# Side-chain edits in a minibinder against metallo-beta-lactamase domain-containing protein 1

The target is metallo-beta-lactamase domain-containing protein 1.

Target sequence: MADLSRTARVDVLVEGYVRMPQVAGTVSLIRDADRVVIVDPGMVADRDLILRPLRDLGVRPEDVTDVVVSHHHLDHTLNVALFPVVPVHDFQSVIDGDTFTRRAADGVQLAPSIRLLATPGHTPQDITTLVGTPDDVVALTHLWWTEDGPADDPYSHDRDQLRQQRERVLDLATLVVCAHGAPFRPSSATPR

Starting binder sequence: MRKLTLKELREKFEDFLPSVAKELWDNPSMTGKEPHKASNDFLEWGWENTEKEVFEEFFKIYFV

The two are predicted to dock like this:
């Protein structure tokens, strides 16, 4: 792994879940100096579930500098409009207003402490955000719904890619912020 | 009560979704529940009006 500065802070604003027929993706905030990044401003029961923890952290929506989306399912994207004047980063593009600039996401540095990784598996166009904090290297990722995996993600487009990218991320990260559950620390029991 | 097919549920959702997106986009400072309640109500309605396997196929297309 190239050097990742350990200067960022990660706050989980909304812990995701899948409780059929209801769903929420995990919504997270990353801060390092002048970078203020929202990851997956998605579907919630009420926008105040995103806005109140931001306010409690002293972050206004207009303070946000970037949005990252892990992939384009609605539960991870529905509230991008809360942050309407900032670039949105996905697997293949930076989307800034009506301007669509293509680039490969893998290895992109938003800051010395914030790196994007291309991690296909759940979808062919998924990304993980890897963040260096003083205590952890945090992966914000859809490679796991919860700590329990599931091992055979029933929605995965390619199980072999999912396993390969899970192994790659587990070699890099000490804390996983998963897409539909509480953050967890990888162990030998973590599904691959 | 007659259960909807996957095609029927998808068509209703794709007719519904633009109105939610427009409301969210037109009201970026909005803190109320109305568009999110409408989205949650749609999902509950779809769940109640399709076979479980059909709803899961629909859900897989747009969510998670």
């Amino acid at each position: 792994m190239a050097d990742l500065s350990r200067t960022a802070r990660v706050d989980v604003l909304v812990e995701g879940y899948v409780r059929m027929p209801q769903v929420a993706g995990t919504v997270s905030l990353i801060r390092d100096a002048d970078r203020v990044v929202i990851v997956d401003p998605g579907m919630v029961a009420d926008r105040d579930l995103i806005l109140r923890p931001l306010r409690d952290l002293g972050v206004r929506p207009e303070d946000v500098t970037d949005v990252v989306v892990s992939h384009h399912h609605l539960d991870h994207t529905l509230n991008v409009a809360l942050f309407p004047v900032v670039p949105v980063h996905d697997f293949q593009s930076v989307i800034d207003g009506d301007t669509f600039t293509r680039r490969a996401a893998d290895g992109v540095q938003l800051a010395p402490s914030i790196r994007l990784l291309a991690t296909p598996g759940h979808t062919p166009q998924d990304i993980t955000t890897l963040v260096g904090t003083p205590d952890d290297v945090v992966a914000l990722t859809h490679l796991w719904w919860t700590e329990d995996g599931p091992a055979d993600d029933p929605y995965s487009h390619d199980r072999d890619q999912l396993r390969q990218q899970r192994e790659r991320v587990l070699d890099l990260a000490t804390l996983v912020v998963c897409a539909h559950g509480a953050p967890f620390r990888p162990s030998s029991a973590t599904p691959r | 009560m007659r259960k909807l097919t996957l095609k029927e549920l998808r068509e209703k959702f794709e007719d519904f979704l633009p109105s939610v997106a427009k409301e969210l986009w037109d009201n970026p400072s909005m803190t109320g529940k109305e568009p999110h309640k409408a989205s949650n109500d749609f999902l509950e309605w779809g769940w109640e009006n399709t076979e479980k396997e059909v709803f899961e196929e629909f859900f897989k297309i747009y969510f998670v």

All structures and effects described here are computed rather than measured, with each comparison resting on how a predicted interface scores.

## 1. V64->H

The first candidate carries V64->H at the binder's C-terminus. The valine rests against target W145 and Y155, while its backbone hydrogen-bonds to target H71, D75, H76, H122 and H142. Predicted binding is greatly reduced, and the starting design remains the current lead. The candidate cannot be placed reliably on the target, perhaps because an imidazole is too bulky and polar for this crowded site.

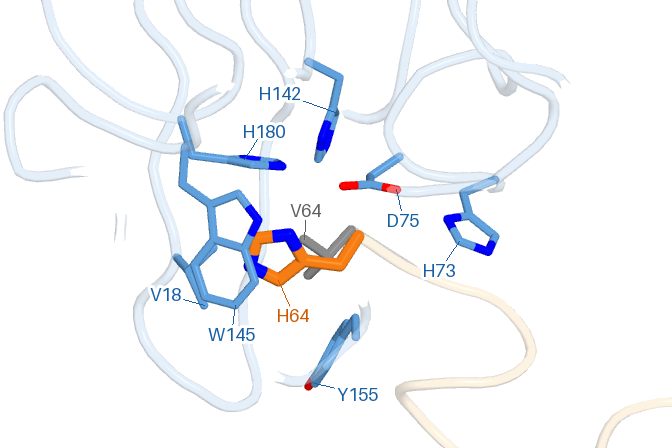
V64->H, with the old side chain in gray, the new one in orange, and target residues including H142, W145 and Y155 in blue. Only one of the repeated predictions is pictured each time, with dashes for its possible hydrogen bonds; a bond that most other predictions lack is treated as absent in the text.

## 2. N40->Q and F55->M

N40->Q lengthens a helix 2 residue that touches target Q22 and bonds to it through the backbone. F55->M replaces a helix 3 ring lying on target M20 and P21. The pair is far inferior by the score. No dependable binding geometry emerges; losing the rigid ring may matter, but the two effects cannot be separated.

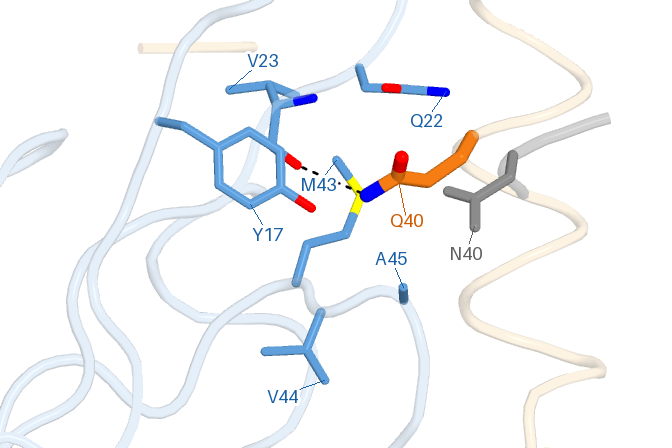
N40->Q, shown with target Y17, Q22 and A45.

## 3. K60->R and I61->L

Both K60->R and I61->L fall in helix 3, where the lysine leans on target Y155 and the isoleucine grazes target H73. This candidate is predicted to bind worse. Its placement is uncertain, so contacts cannot explain the cost of such conservative edits.

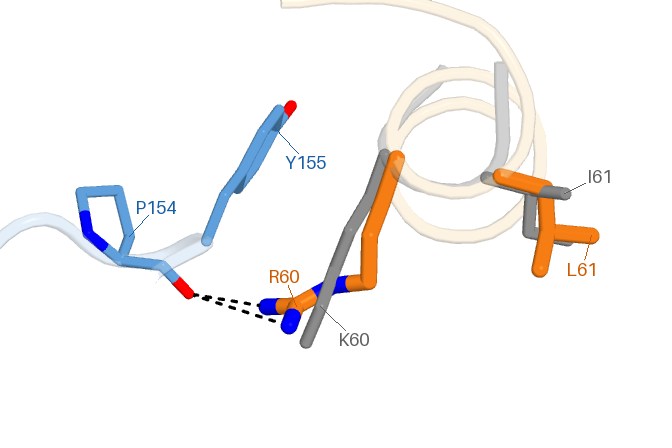
K60->R and I61->L, with target P154 and Y155.

## 4. L24->D and K33->R

L24->D puts a charge in helix 1, where the leucine contacts target R47 and L78 and bonds to R47 through its backbone. K33->R alters a helix 2 residue beside target D46. Predicted binding is sharply reduced, and the modelled complex is unreliable. A carboxylate plausibly suits the leucine's nonpolar contact poorly, although K33->R may contribute.

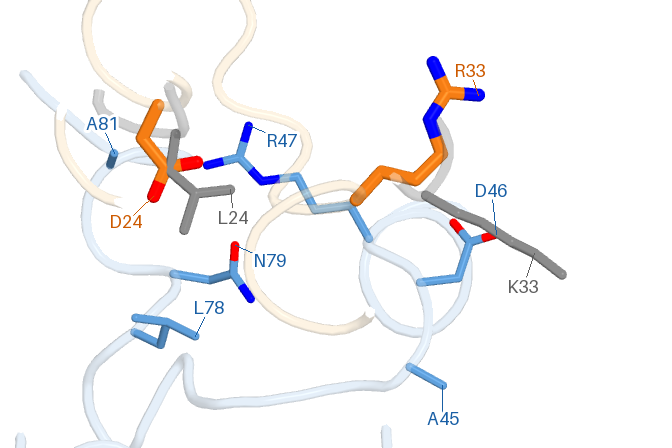
L24->D and K33->R superimposed on the earlier design's pose, with target D46, R47 and L78.

## 5. L24->Q and W25->K

L24->Q and W25->K make neighbouring helix 1 positions polar. The leucine meets target R47 and L78, and the tryptophan covers target A81. By the score the result is far inferior, with no trustworthy orientation on the target. This end of the helix probably needs hydrophobic surface, though neither edit is tested alone.

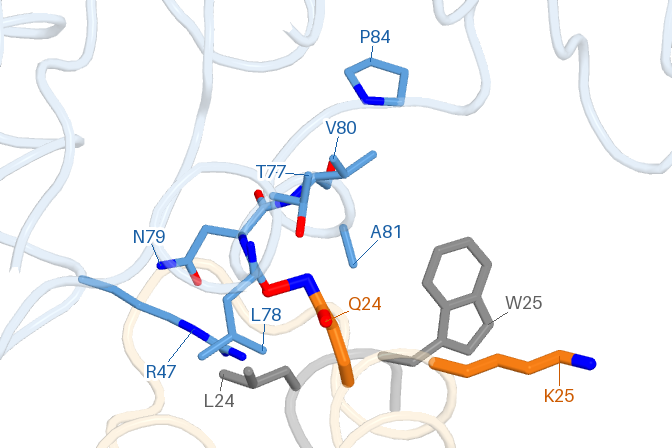
L24->Q and W25->K, with target R47, L78 and A81.

## 6. M30->D and H36->L

M30->D changes a loop residue that only brushes target R47 and L51. H36->L replaces a helix 2 histidine that sits against target V44, A45 and R47 and hydrogen-bonds to N79. Predicted binding is greatly improved, and both edits enter the current lead.

The backbones of binder D30 and T31 now bond to target R47, while binder L36 lies on target V44, A45 and D46. Leucine may fit this partly nonpolar patch better, and the loop appears better anchored, but the credit belongs to the pair.

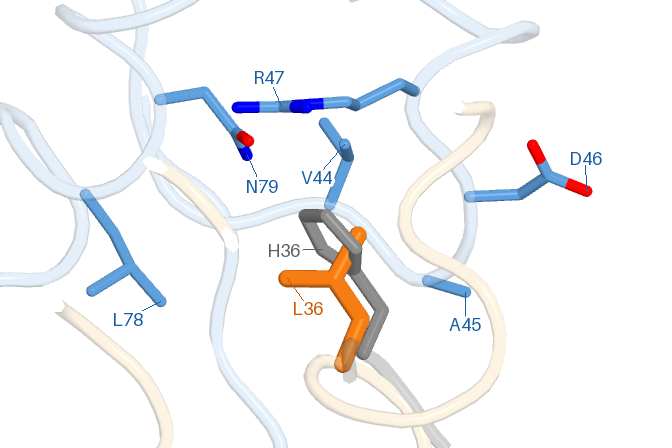
H36->L among target V44, A45, D46, R47 and N79.

## 7. F59->I

In helix 3, F59->I replaces a ring that touches target M20, V23 and Y155. The candidate is predicted to bind much worse. Isoleucine keeps the first two partners but misses Y155, and binder F63 loses target V23. The reach of an aromatic ring seems necessary to span this surface.

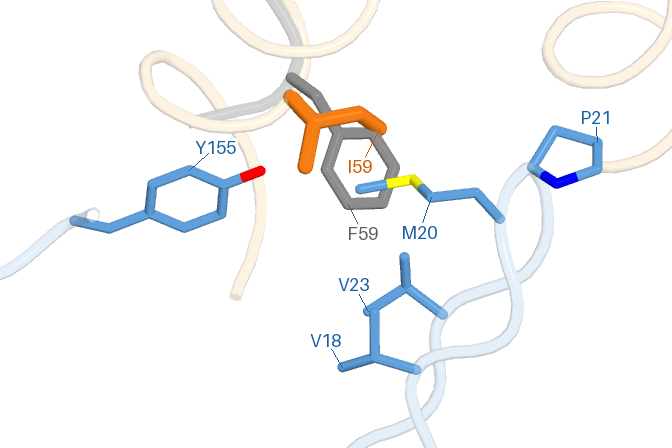
F59->I, with target M20, V23 and Y155.

## 8. I61->R

I61->R adds a charge at a helix 3 position whose backbone bonds to target H73. Predicted binding is essentially unchanged, and the edit is not kept. The bond persists, as might be expected of a contact that does not use the side chain.

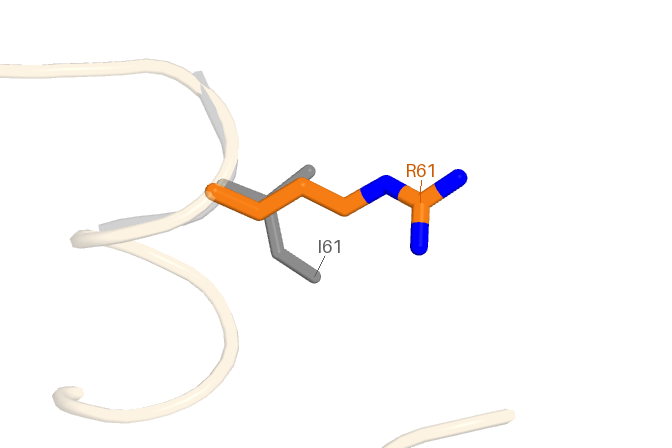
I61->R, with no target residue near enough to draw.

## 9. W25->Y and E48->K

W25->Y shrinks a ring that, in the current lead, touches target V80, A81 and P84. E48->K reverses a helix 2 charge with no lasting target contact. This combination is far inferior by the score.

Tyrosine retains only target A81. The binder's contacts around target R47 rearrange, and the salt bridge between binder K33 and target D46 disappears. These shifts may explain the loss, but cannot be assigned to the tyrosine alone.

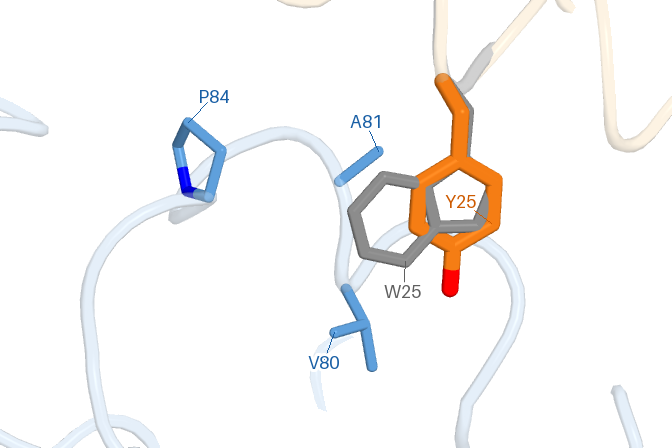
W25->Y beside target V80, A81 and P84.

## 10. N40->R

N40->R places a long, charged side chain in helix 2, where asparagine touches target Q22. The candidate is predicted to bind better and becomes the current lead. Arginine keeps that contact, adds a backbone bond to Q22, lies along target A45 and hydrogen-bonds to target Y17. Its length probably gives access to partners that asparagine cannot reach.

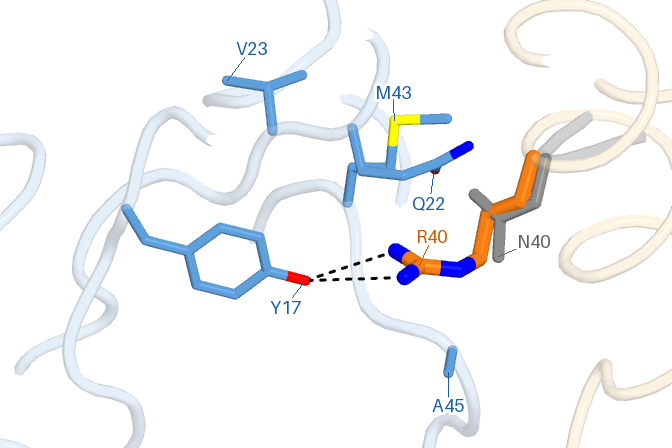
N40->R, with target Y17, Q22 and A45.

## 11. G32->Y

G32->Y adds a ring at a loop position that scarcely meets target R47. Predicted binding is reduced. Tyrosine finds no stable partner, so it may sacrifice glycine's backbone freedom for little return.

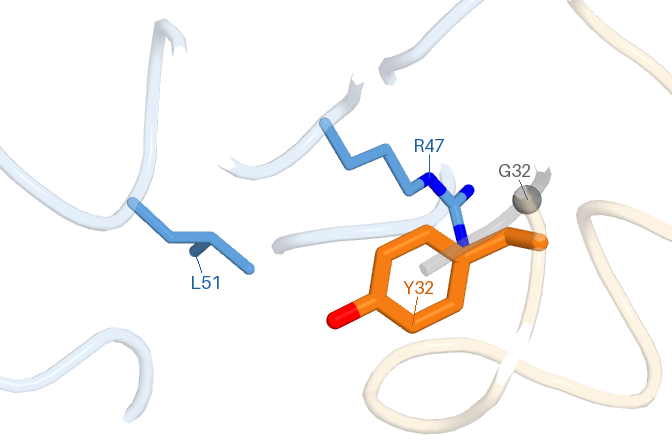
G32->Y, with target R47 and L51.

## 12. L24->W and V64->A

L24->W enlarges the residue against target R47 and L78, while V64->A trims the terminal side chain against target W145 and Y155. The candidate is far inferior by the score and has no well-defined placement. Crowding at the first site, lost hydrophobic contact at the second, or both could be responsible.

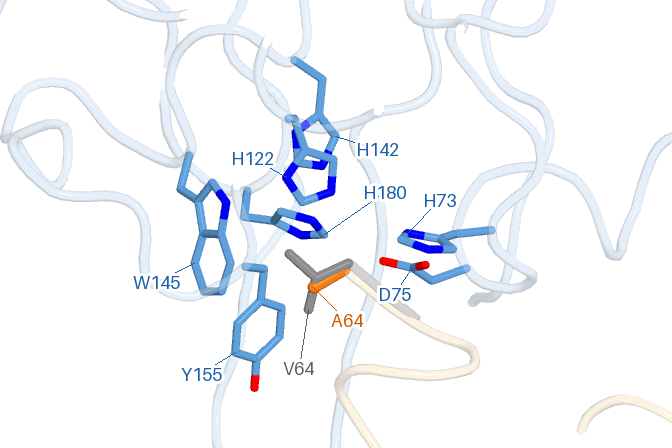
V64->A, with target H122, H142, W145 and Y155.

## 13. D30->T and L43->V

D30->T alters a loop residue whose backbone bonds to target R47. L43->V shortens a helix 2 residue in marginal contact with target P21, Q22 and M43. Together they are predicted to bind much worse.

Threonine loses the bond. Valine settles on target P21, but binder E44 leaves that proline and binder R40 loses its backbone bond to target Q22. Both new residues are beta-branched, which may strain the loop or the helix.

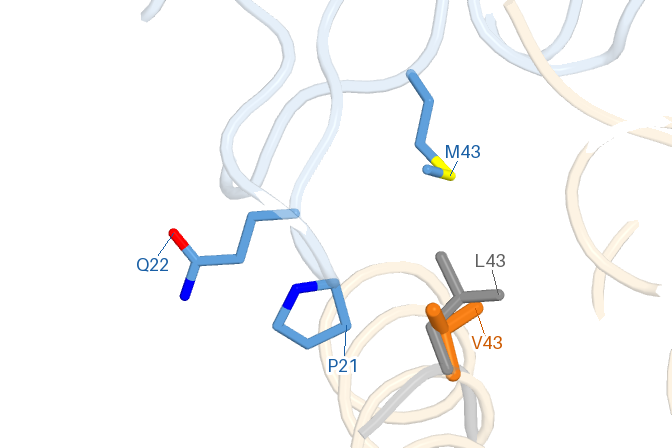
L43->V, with target P21, Q22 and M43.

## 14. D30->S and S39->L

D30->S changes the same loop position beside target R47, and S39->L enlarges a helix 2 residue that hardly reaches target M43. The candidate is superior by the score, so both edits are carried forward.

Serine preserves the backbone bond to R47 and adds a side-chain hydrogen bond, while leucine nestles against M43. Either gain may outweigh the lost contacts of binder R40 with target Y17 and of binder Y62's side chain with target L74.

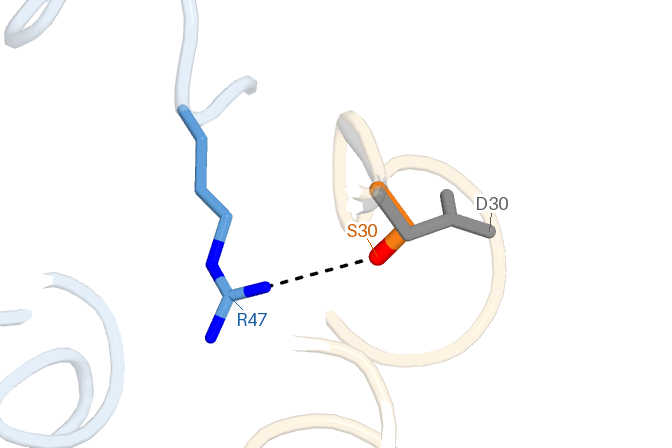
D30->S beside target R47.

## 15. W25->Y and E44->A

W25->Y replaces the tryptophan over target A81, and E44->A removes a helix 2 glutamate that touches target P21 and hydrogen-bonds to Q22. Predicted binding is about the same, and the current lead stands. Both new residues make only glancing contact, suggesting that the original interactions are dispensable here. Tyrosine is therefore not always costly, and the loss in candidate 9 may reflect E48->K or the different background.

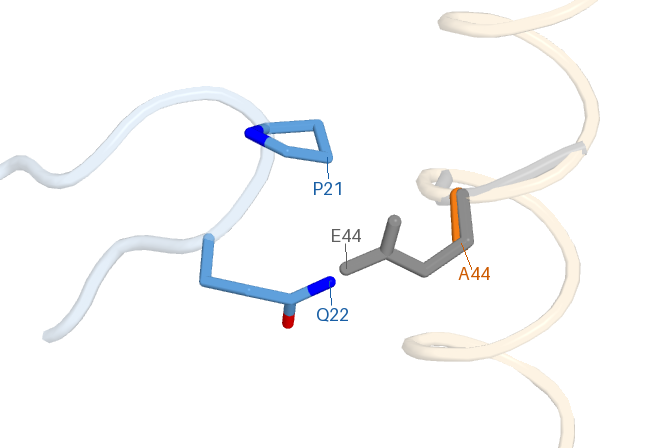
E44->A, with target P21 and Q22.

## 16. D15->E

D15->E lengthens an acidic helix 1 residue that has no persistent target partner. The score is effectively level, and the edit is not retained. Glutamate likewise stays clear of the target, which probably explains its neutrality.

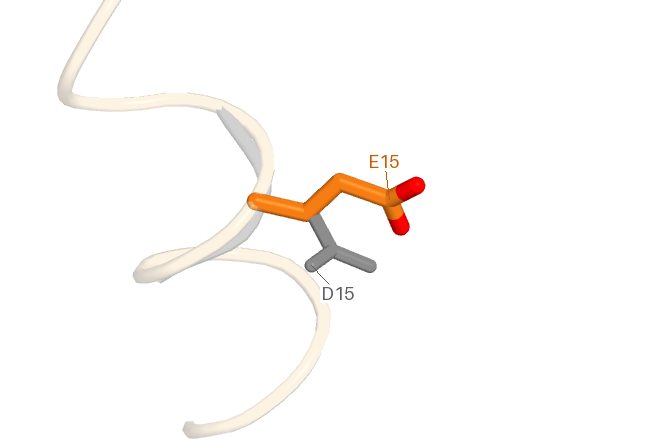
D15->E, with no target residue close enough to show.

## What the target asks of a binder

Candidate 14 is the best design overall and is predicted to bind far better than the start. Its net edits are M30->S, H36->L, S39->L and N40->R.

Final binder sequence: MRKLTLKELREKFEDFLPSVAKELWDNPSSTGKEPLKALRDFLEWGWENTEKEVFEEFFKIYFV

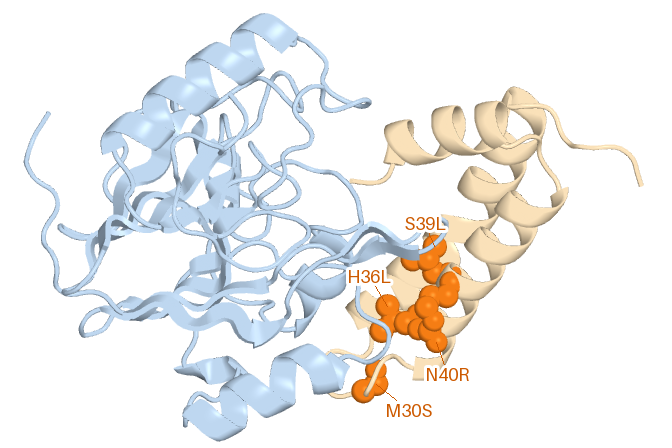
The final complex, with the target in pale blue, the binder in pale orange and side chains that differ from the start as orange spheres.

The predictions favor a terminal V64 whose backbone meets the target's histidine cluster and whose side chain lies against target W145 and Y155. They also favor an aromatic binder residue at 59, spanning target M20, V23 and Y155. In helix 2, arginine at 40 suits target Q22 and A45.

On the evidence of paired edits, they prefer leucine at binder positions 24, 36 and 39, facing target L78, V44 and M43 respectively, and serine at 30 to hydrogen-bond with target R47. Glycine is preferred to tyrosine at 32 in the same loop. Binder positions 15, 25, 44 and 61 tolerate at least some change.

The predictions argue against trading F59's ring for a shorter branched chain or putting histidine at the terminus. Less directly, they also disfavor a polar or oversized residue at 24, alanine at 64, and beta-branched residues introduced together at 30 and 43.